Side-chain recognition between a minibinder and a YokE-like PH domain

The target is the YokE-like PH domain-containing protein from Holdemanella.

Target sequence: MYDQEKIKKMKNHELAMEAYFYAYNHKLFGGASQKKAVKCYEQIIPILDSDERINLPFISTYGRCYVATEKRLIKCTKKLFGYEIEERNWNEIKHIFYTSTASRGALILDTVYGEVKIGVHRDGAGYACEVLRKLKEASK

Starting binder sequence: MSESARVREAILQLFFFALDVKNRFRARGGGFDRDIEELEALMSRAFPVYIEVRDTGRVDAARRILRRYRAEYERLERKVQ

Here is the predicted structure of the unmutated complex.
């Protein structure tokens, strides 16, 4: 009998590699090494619904891996033992904007629970903000 | 595995292999700026090729480009050893 769990892990790994590849090419590869980031995306991939696709993967300057979809914003943080997954639905976010200075970039999420600042590479912050705004608007 | 999926996997492998070689050149210190630039160009060119194959399923152009990119990668990988 073919090992279905092994096939699923290989597919998850390939999708995680693809996520990192996309983040890298949009200047959003952050503070995590490629190996660490791929492992984080391997945790995110299985929780996506069958009709849910990754519209924007990005990695914060502190190495936290994000996935934005039409449904939600997902964050994976590597912990001492395992991973922590956090999710925000788009209806929790009132406004999205960014800052970009000569040395730093950030996404700023004005949420119903307060402001969230996500450090990102300055060259990717504007693009990421634009995509997140589009996903939020489409979610209405 | 479809032909498009095989080609996309090959592009991903090349990107990650090229990134590894670039990191090894950076670890060697100065004197390899041109080699690093060549790898960055290869990695940058790989992305739109990947997107085209994913979006259209057409592989002929991607296969030709992959052979060229792999040759460039192999030359540089031998140099960093």
């Amino acid at each position: 009998m073919y090992d279905q769990e092994k096939i699923k892990k290989m597919k998850n790994h390939e999708l995680a590699m693809e996520a990192y590849f996309y983040a890298y090419n949009h200047k959003l590869f952050g503070g995590a090494s490629q190996k660490k980031a791929v492992k984080c995306y391997e945790q995110i991939i299985p929780i996506l619904d069958s009709d849910e696709r990754i519209n924007l993967p990005f990695i914060s300057t502190y190495g936290r891996c994000y996935v934005a979809t039409e449904k939600r914003l997902i964050k994976c943080t590597k912990k001492l033992f395992g991973y922590e997954i956090e999710e925000r639905n788009w209806n929790e976010i009132k406004h999205i904007f960014y800052t970009s200075t000569a040395s730093r970039g950030a996404l700023i999420l004005d949420t119903v629970y307060g402001e969230v600042k996500i450090g990102v590479h300055r060259d990717g912050a504007g693009y990421a903000c634009e995509v997140l705004r589009k996903l939020k608007e489409a979610s209405k | 595995m479809s032909e498009s999926a095989r080609v996309r996997e090959a592009i991903l492998q090349l990107f990650f292999f090229a990134l590894d070689v670039k990191n090894r050149f950076r670890a060697r210190g100065g004197g390899f700026d041109r080699d690093i630039e060549e790898l960055e160009a290869l990695m940058s060119r790989a992305f739109p090729v990947y997107i085209e194959v994913r979006d259209t399923g057409r592989v002929d152009a991607a296969r030709r480009i992959l052979r060229r990119y792999r040759a460039e990668y192999e030359r540089l990988e031998r140099k960093v050893q």

All structures here are models, and the changes in binding are computed estimates that no experiment has tested.

1. The mutation F47T replaces a phenylalanine on helix 2 of the binder that rests against target residues F21, Y22 and N25. Predicted binding is much weaker than for the starting design, which remains the parent sequence. The variant cannot be placed reliably on the target, so no contacts can be assigned to the threonine. A short, polar side chain probably cannot cover the surface that the phenyl ring shares with the target's aromatic residues.

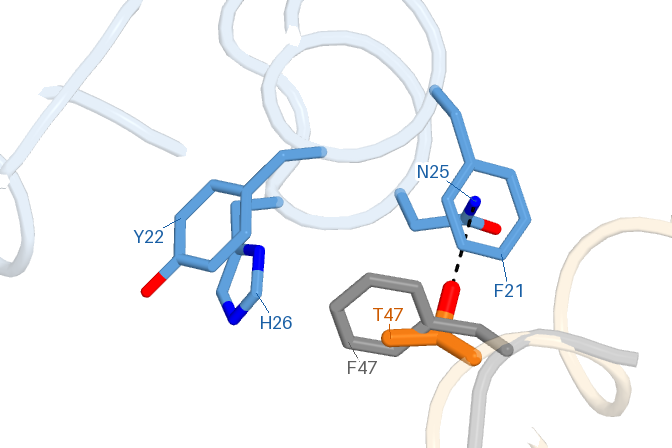
F47T beside target F21, Y22, N25 and H26, with the old side chain in gray, the new one in orange and the target's residues in blue. Only one of the repeated predictions is pictured each time, with dashes for its possible hydrogen bonds; the text follows the consensus of the predictions, so the two can differ.

2. Binder R54, farther along helix 2, forms a hydrogen bond with target Y22, and R54K exchanges it for another positively charged residue. The exchange is computed to be highly unfavorable, and arginine stays. The lysine forms a salt bridge with target E18 in place of the bond to Y22. Arginine's longer reach and flat guanidinium group may suit this site better, although the contacts alone do not explain so large a penalty. A new ion pair is no guarantee of a better interface.

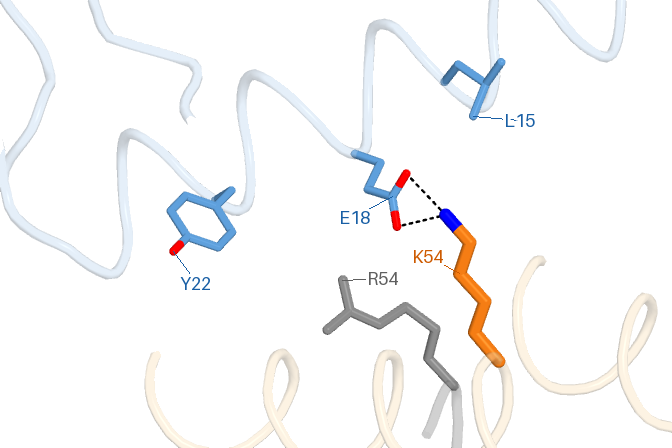
R54K with target residues L15, E18 and Y22.

3. On helix 1, binder F15 lies against an aromatic patch made of target Y20, F21 and Y24. With the mutation F15H, predicted binding is far weaker, and the parent sequence is kept. No dependable bound arrangement emerges for this variant. Histidine preserves a flat ring, but a smaller and more polar one, which suggests that the patch needs the size and hydrophobicity of phenylalanine as well as its planar shape.

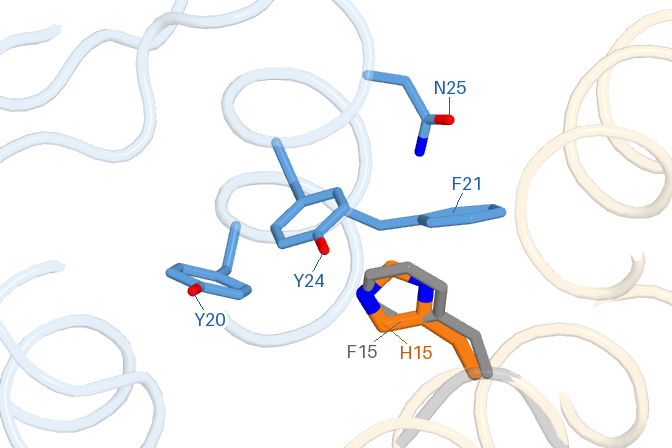
F15H laid onto the parent's pose, with target Y20, F21, Y24 and N25.

4. Y73V puts valine in place of a tyrosine on binder helix 3 that has no persistent contact with the target. Predicted binding is stronger, and Y73V becomes part of the parent sequence. The valine makes no lasting contact either, so the interface offers no direct explanation. An effect on how the binder's own helices fit together is possible, but remains conjecture.

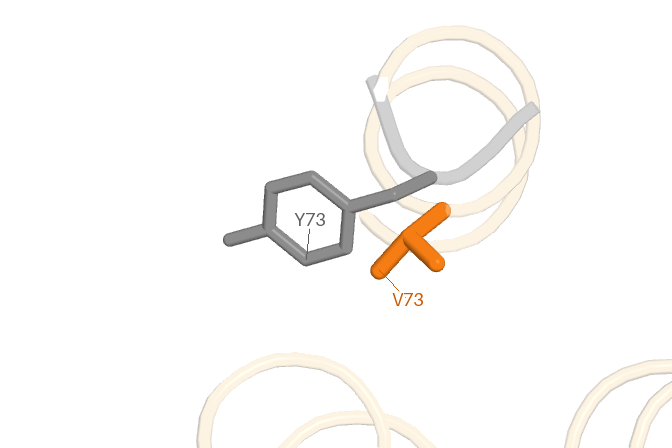
Y73V on the binder, with no target residue near enough to be drawn.

5. The variant F15D introduces aspartate where the binder's phenylalanine meets target Y20, F21 and Y24. This mutation is computed to be strongly unfavorable and is not carried forward. The model leaves the binder's position uncertain. Aspartate removes the ring and brings a charge that is costly to strip of water, and either change could disrupt packing against a largely nonpolar surface.

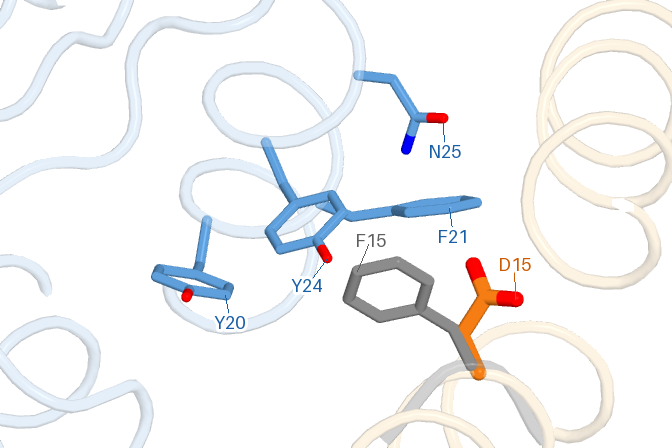
F15D superimposed on the parent's pose, beside target Y20, F21, Y24 and N25.

6. F15Q substitutes glutamine, neutral and longer than aspartate, for the same binder ring next to target Y20, F21 and Y24. Predicted binding is much weaker, so F15 is retained. Once more, no trustworthy complex is obtained. Since glutamine is uncharged, charge is unlikely to be the whole difficulty at this position, and the loss of a broad hydrophobic face is the more plausible common cause.

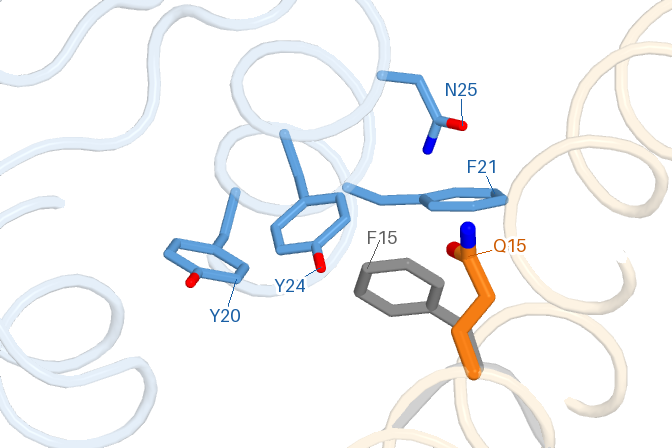
F15Q placed on the parent's pose, with target Y20, F21, Y24 and N25.

7. Binder L19, one helical turn beyond F15, touches target Y20, Y24 and Q34. The mutation L19V, which shortens the side chain while keeping it hydrophobic, is computed to be very unfavorable, and leucine stays. Valine still meets Q34 but no longer reaches either tyrosine. It branches closer to the backbone than leucine and is also less suited to a helix, so the likely cost is lost reach, perhaps compounded by a less stable helix 1.

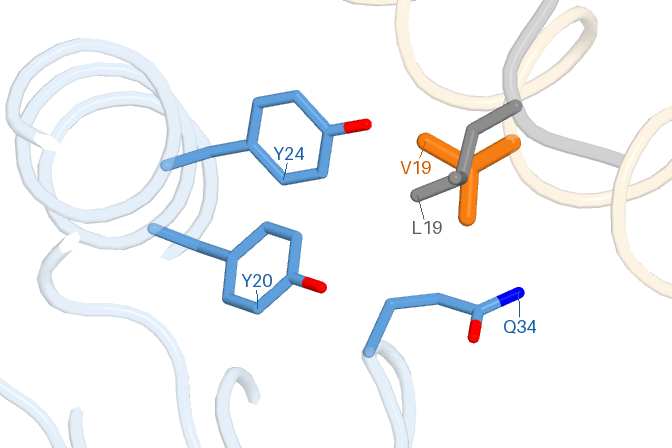
L19V with target residues Y20, Y24 and Q34.

8. In the current parent sequence, binder F47 contacts target F21, Y22, N25 and H26, and F47V replaces it with a small nonpolar residue. The variant has far weaker predicted binding and is set aside. Its placement on the target is unresolved. Valine resembles threonine in shape but lacks the hydroxyl, so the two results together point to the missing ring, more than to added polarity, as the problem.

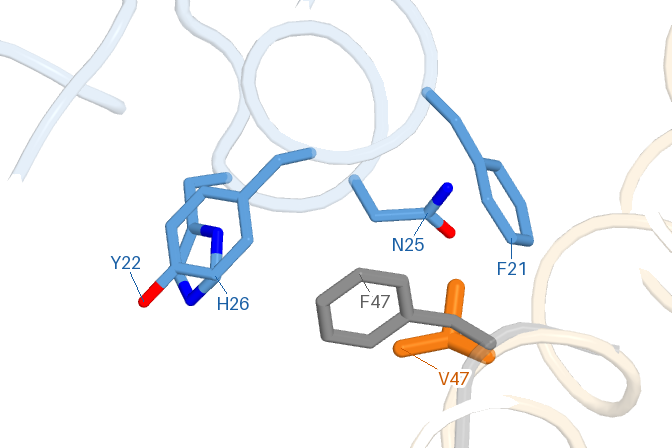
F47V laid onto the parent's pose, beside target F21, Y22, N25 and H26.

9. F15T sets threonine, with its methyl and hydroxyl groups, at the binder position that faces target Y20, F21 and Y24. The change is computed to be highly unfavorable, leaving the parent sequence as it is. The modeled complex is too uncertain for new contacts to be read. A methyl group presumably supplies too little nonpolar surface to stand in for a phenyl ring.

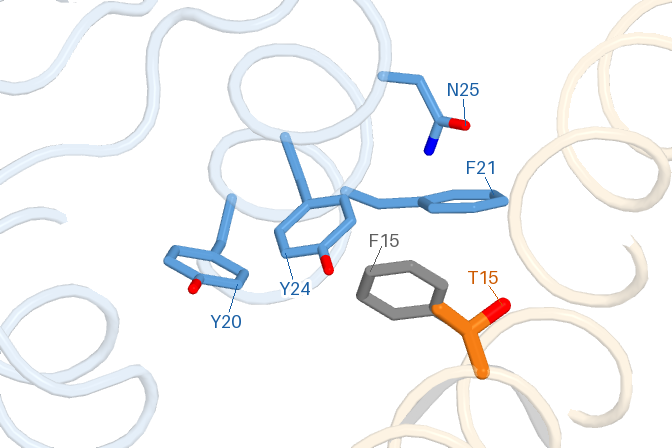
F15T overlaid on the parent's pose, with target Y20, F21, Y24 and N25.

10. Binder N23, on helix 1, only grazes target Q34, and N23Y gives it a large aromatic side chain. Predicted binding is much weaker, and asparagine is kept. The binder adopts a different pose, in which the tyrosine lies against target G126, Y127 and E130 and forms a hydrogen bond with E130. The ring may be hard to accommodate in the original arrangement. Because its contacts belong to another pose, they cannot be read as additions to the parent's interface.

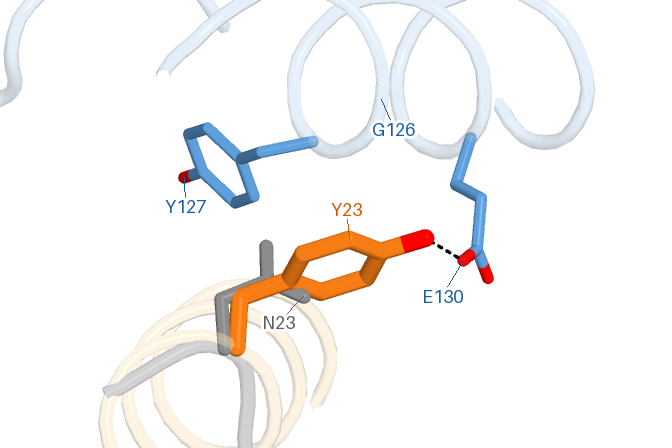
N23Y with target G126, Y127 and E130, the parent binder being laid onto the variant's pose.

11. D20L replaces an aspartate on binder helix 1, in marginal contact with target Q34, with a hydrophobic residue of similar shape. The mutation is computed to be strongly unfavorable and is dropped. The variant has no well-defined position on the target, and the slight original contact does not account for the effect. The aspartate may help by keeping this edge of the interface polar, or by supporting the binder's own fold.

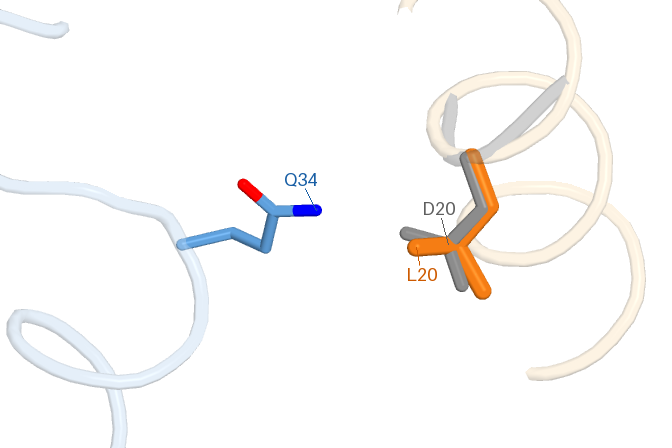
D20L placed on the parent's pose, next to target Q34.

12. Binder E9, near the start of helix 1, brushes against target E14, and E9R reverses its charge. Predicted binding is stronger, and the mutation joins Y73V in the parent sequence. The arginine lies against E14 and forms a salt bridge with it, while binder I11 loses its contact with target F21. Turning a repulsion between like charges into an attraction is the likely source of the gain, and it appears to outweigh the lost packing.

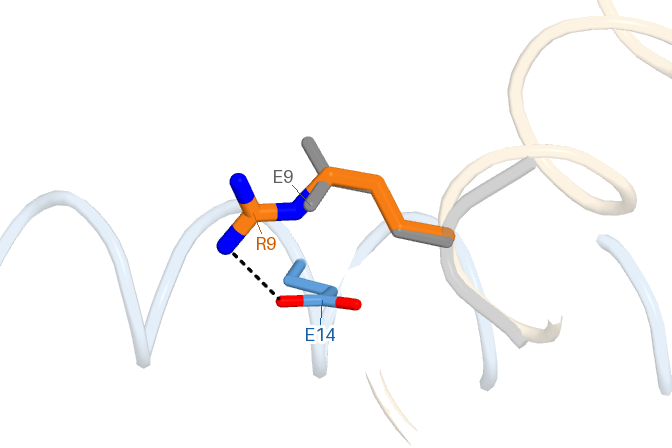
E9R with target residue E14.

13. L66V shortens a leucine on binder helix 3 that does not consistently touch the target. Predicted binding is essentially unchanged, and the parent sequence keeps its leucine. Valine likewise forms no steady contact across the interface. The binder seems to tolerate here the same substitution that is costly at position 19, where the side chain has target residues to reach.

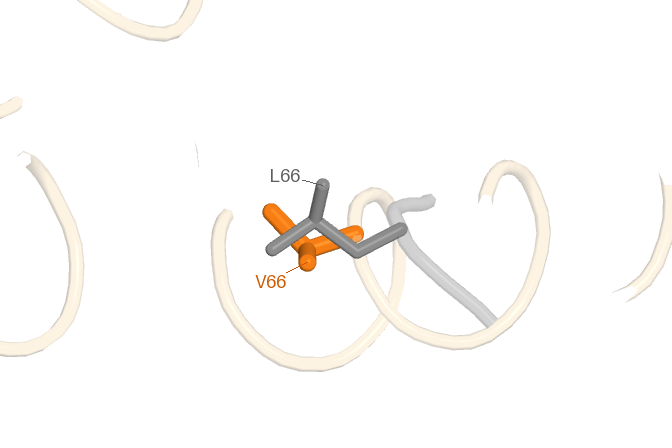
L66V on the binder, with no target residue close enough to appear.

14. On helix 2, binder M43 leans against target Y24. The mutation M43L, from a flexible hydrophobic chain to a branched one, is computed to be about neutral and is not adopted. Leucine maintains the contact with Y24. Elsewhere, binder N23 gains a hydrogen bond to target Q34, and binder A46 comes to rest on target F21. Either side chain apparently serves at position 43, and the added contacts bring no clear predicted benefit.

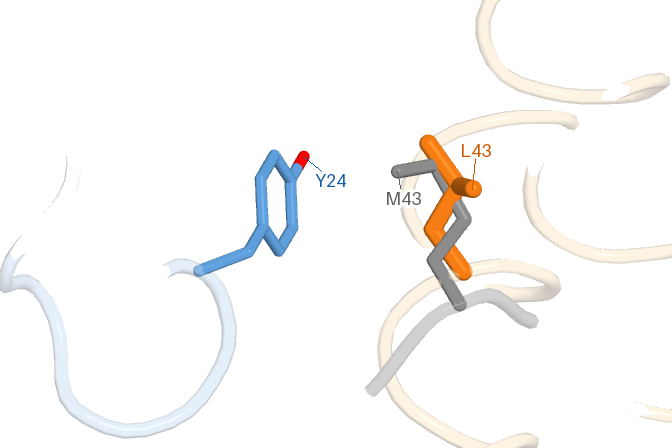
M43L with target residue Y24.

15. F47Y adds a hydroxyl to the binder ring that sits against target F21, Y22, N25 and H26. Predicted binding stays about the same, and phenylalanine remains in the parent sequence. Tyrosine keeps the contacts with F21, N25 and H26 but not with Y22, which also loses its packing against binder I51 and its hydrogen bond with binder R54. Set beside threonine and valine, this result suggests that a large ring is the main requirement at position 47. It also suggests that the penalty for R54K involves more than the loss of the bond to Y22.

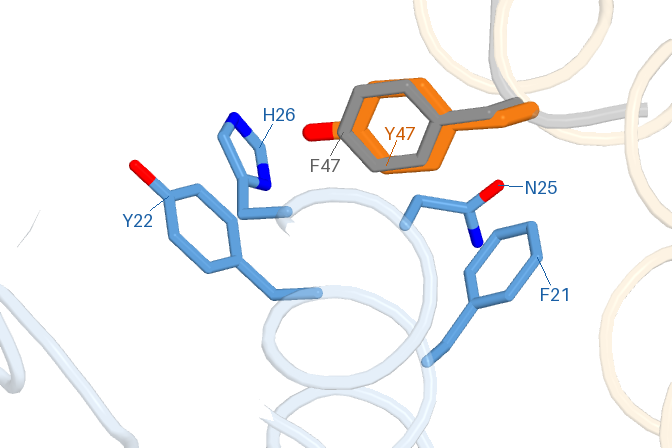
F47Y with target residues F21, Y22, N25 and H26.

16. F15G removes the side chain with which the binder covers target Y20, F21 and Y24. Predicted binding is far weaker, and the parent sequence stands. Glycine has no stable contact with the target. Binder I11 and M43 now touch target F21, while binder I51 and R54 lose their interactions with target Y22. These shifts apparently cannot make up for the absent ring, and the flexibility of glycine may also loosen helix 1.

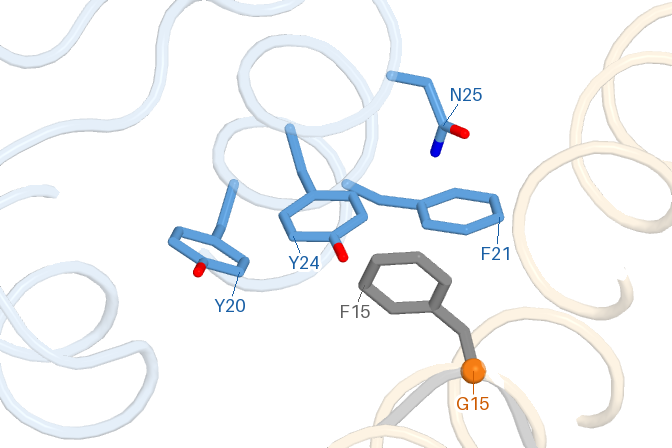
F15G with target residues Y20, F21, Y24 and N25.

The best design of the series carries Y73V and E9R. Its predicted binding is much stronger than that of the starting design, and its interface is modeled with confidence.

Final binder sequence: MSESARVRRAILQLFFFALDVKNRFRARGGGFDRDIEELEALMSRAFPVYIEVRDTGRVDAARRILRRYRAEVERLERKVQ

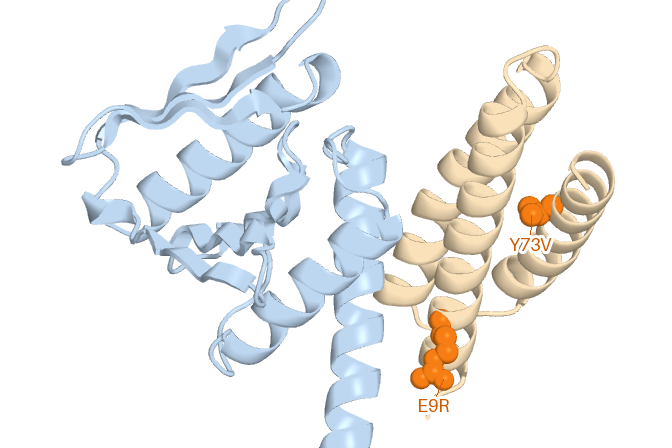
The whole final complex, with the target in pale blue, the binder in pale orange and the side chains changed by E9R and Y73V as orange spheres.

For this target, the predictions favor a binder that lays large hydrophobic side chains across the helical surface around target Y20, F21, Y22 and Y24. Binder position 15 prefers phenylalanine to every smaller or more polar residue tried, position 47 accepts phenylalanine or tyrosine, and position 19 appears to need the reach of leucine. Methionine and leucine serve about equally at position 43. In the final model, binder L12 and F16 extend the packing toward target M17, binder Y50 hydrogen-bonds to target E18, and binder I51 rests on target Y22, although no variant tests these positions.

Around this core, the predictions favor arginine at binder position 9, opposite target E14, and arginine over lysine at position 54, beside target Y22. They also favor valine over tyrosine at binder position 73, for reasons the contacts do not reveal. They argue against shrinking the binder's side chains at positions 15, 19 and 47, and against replacing its polar edge residues D20 and N23 with leucine and tyrosine, respectively.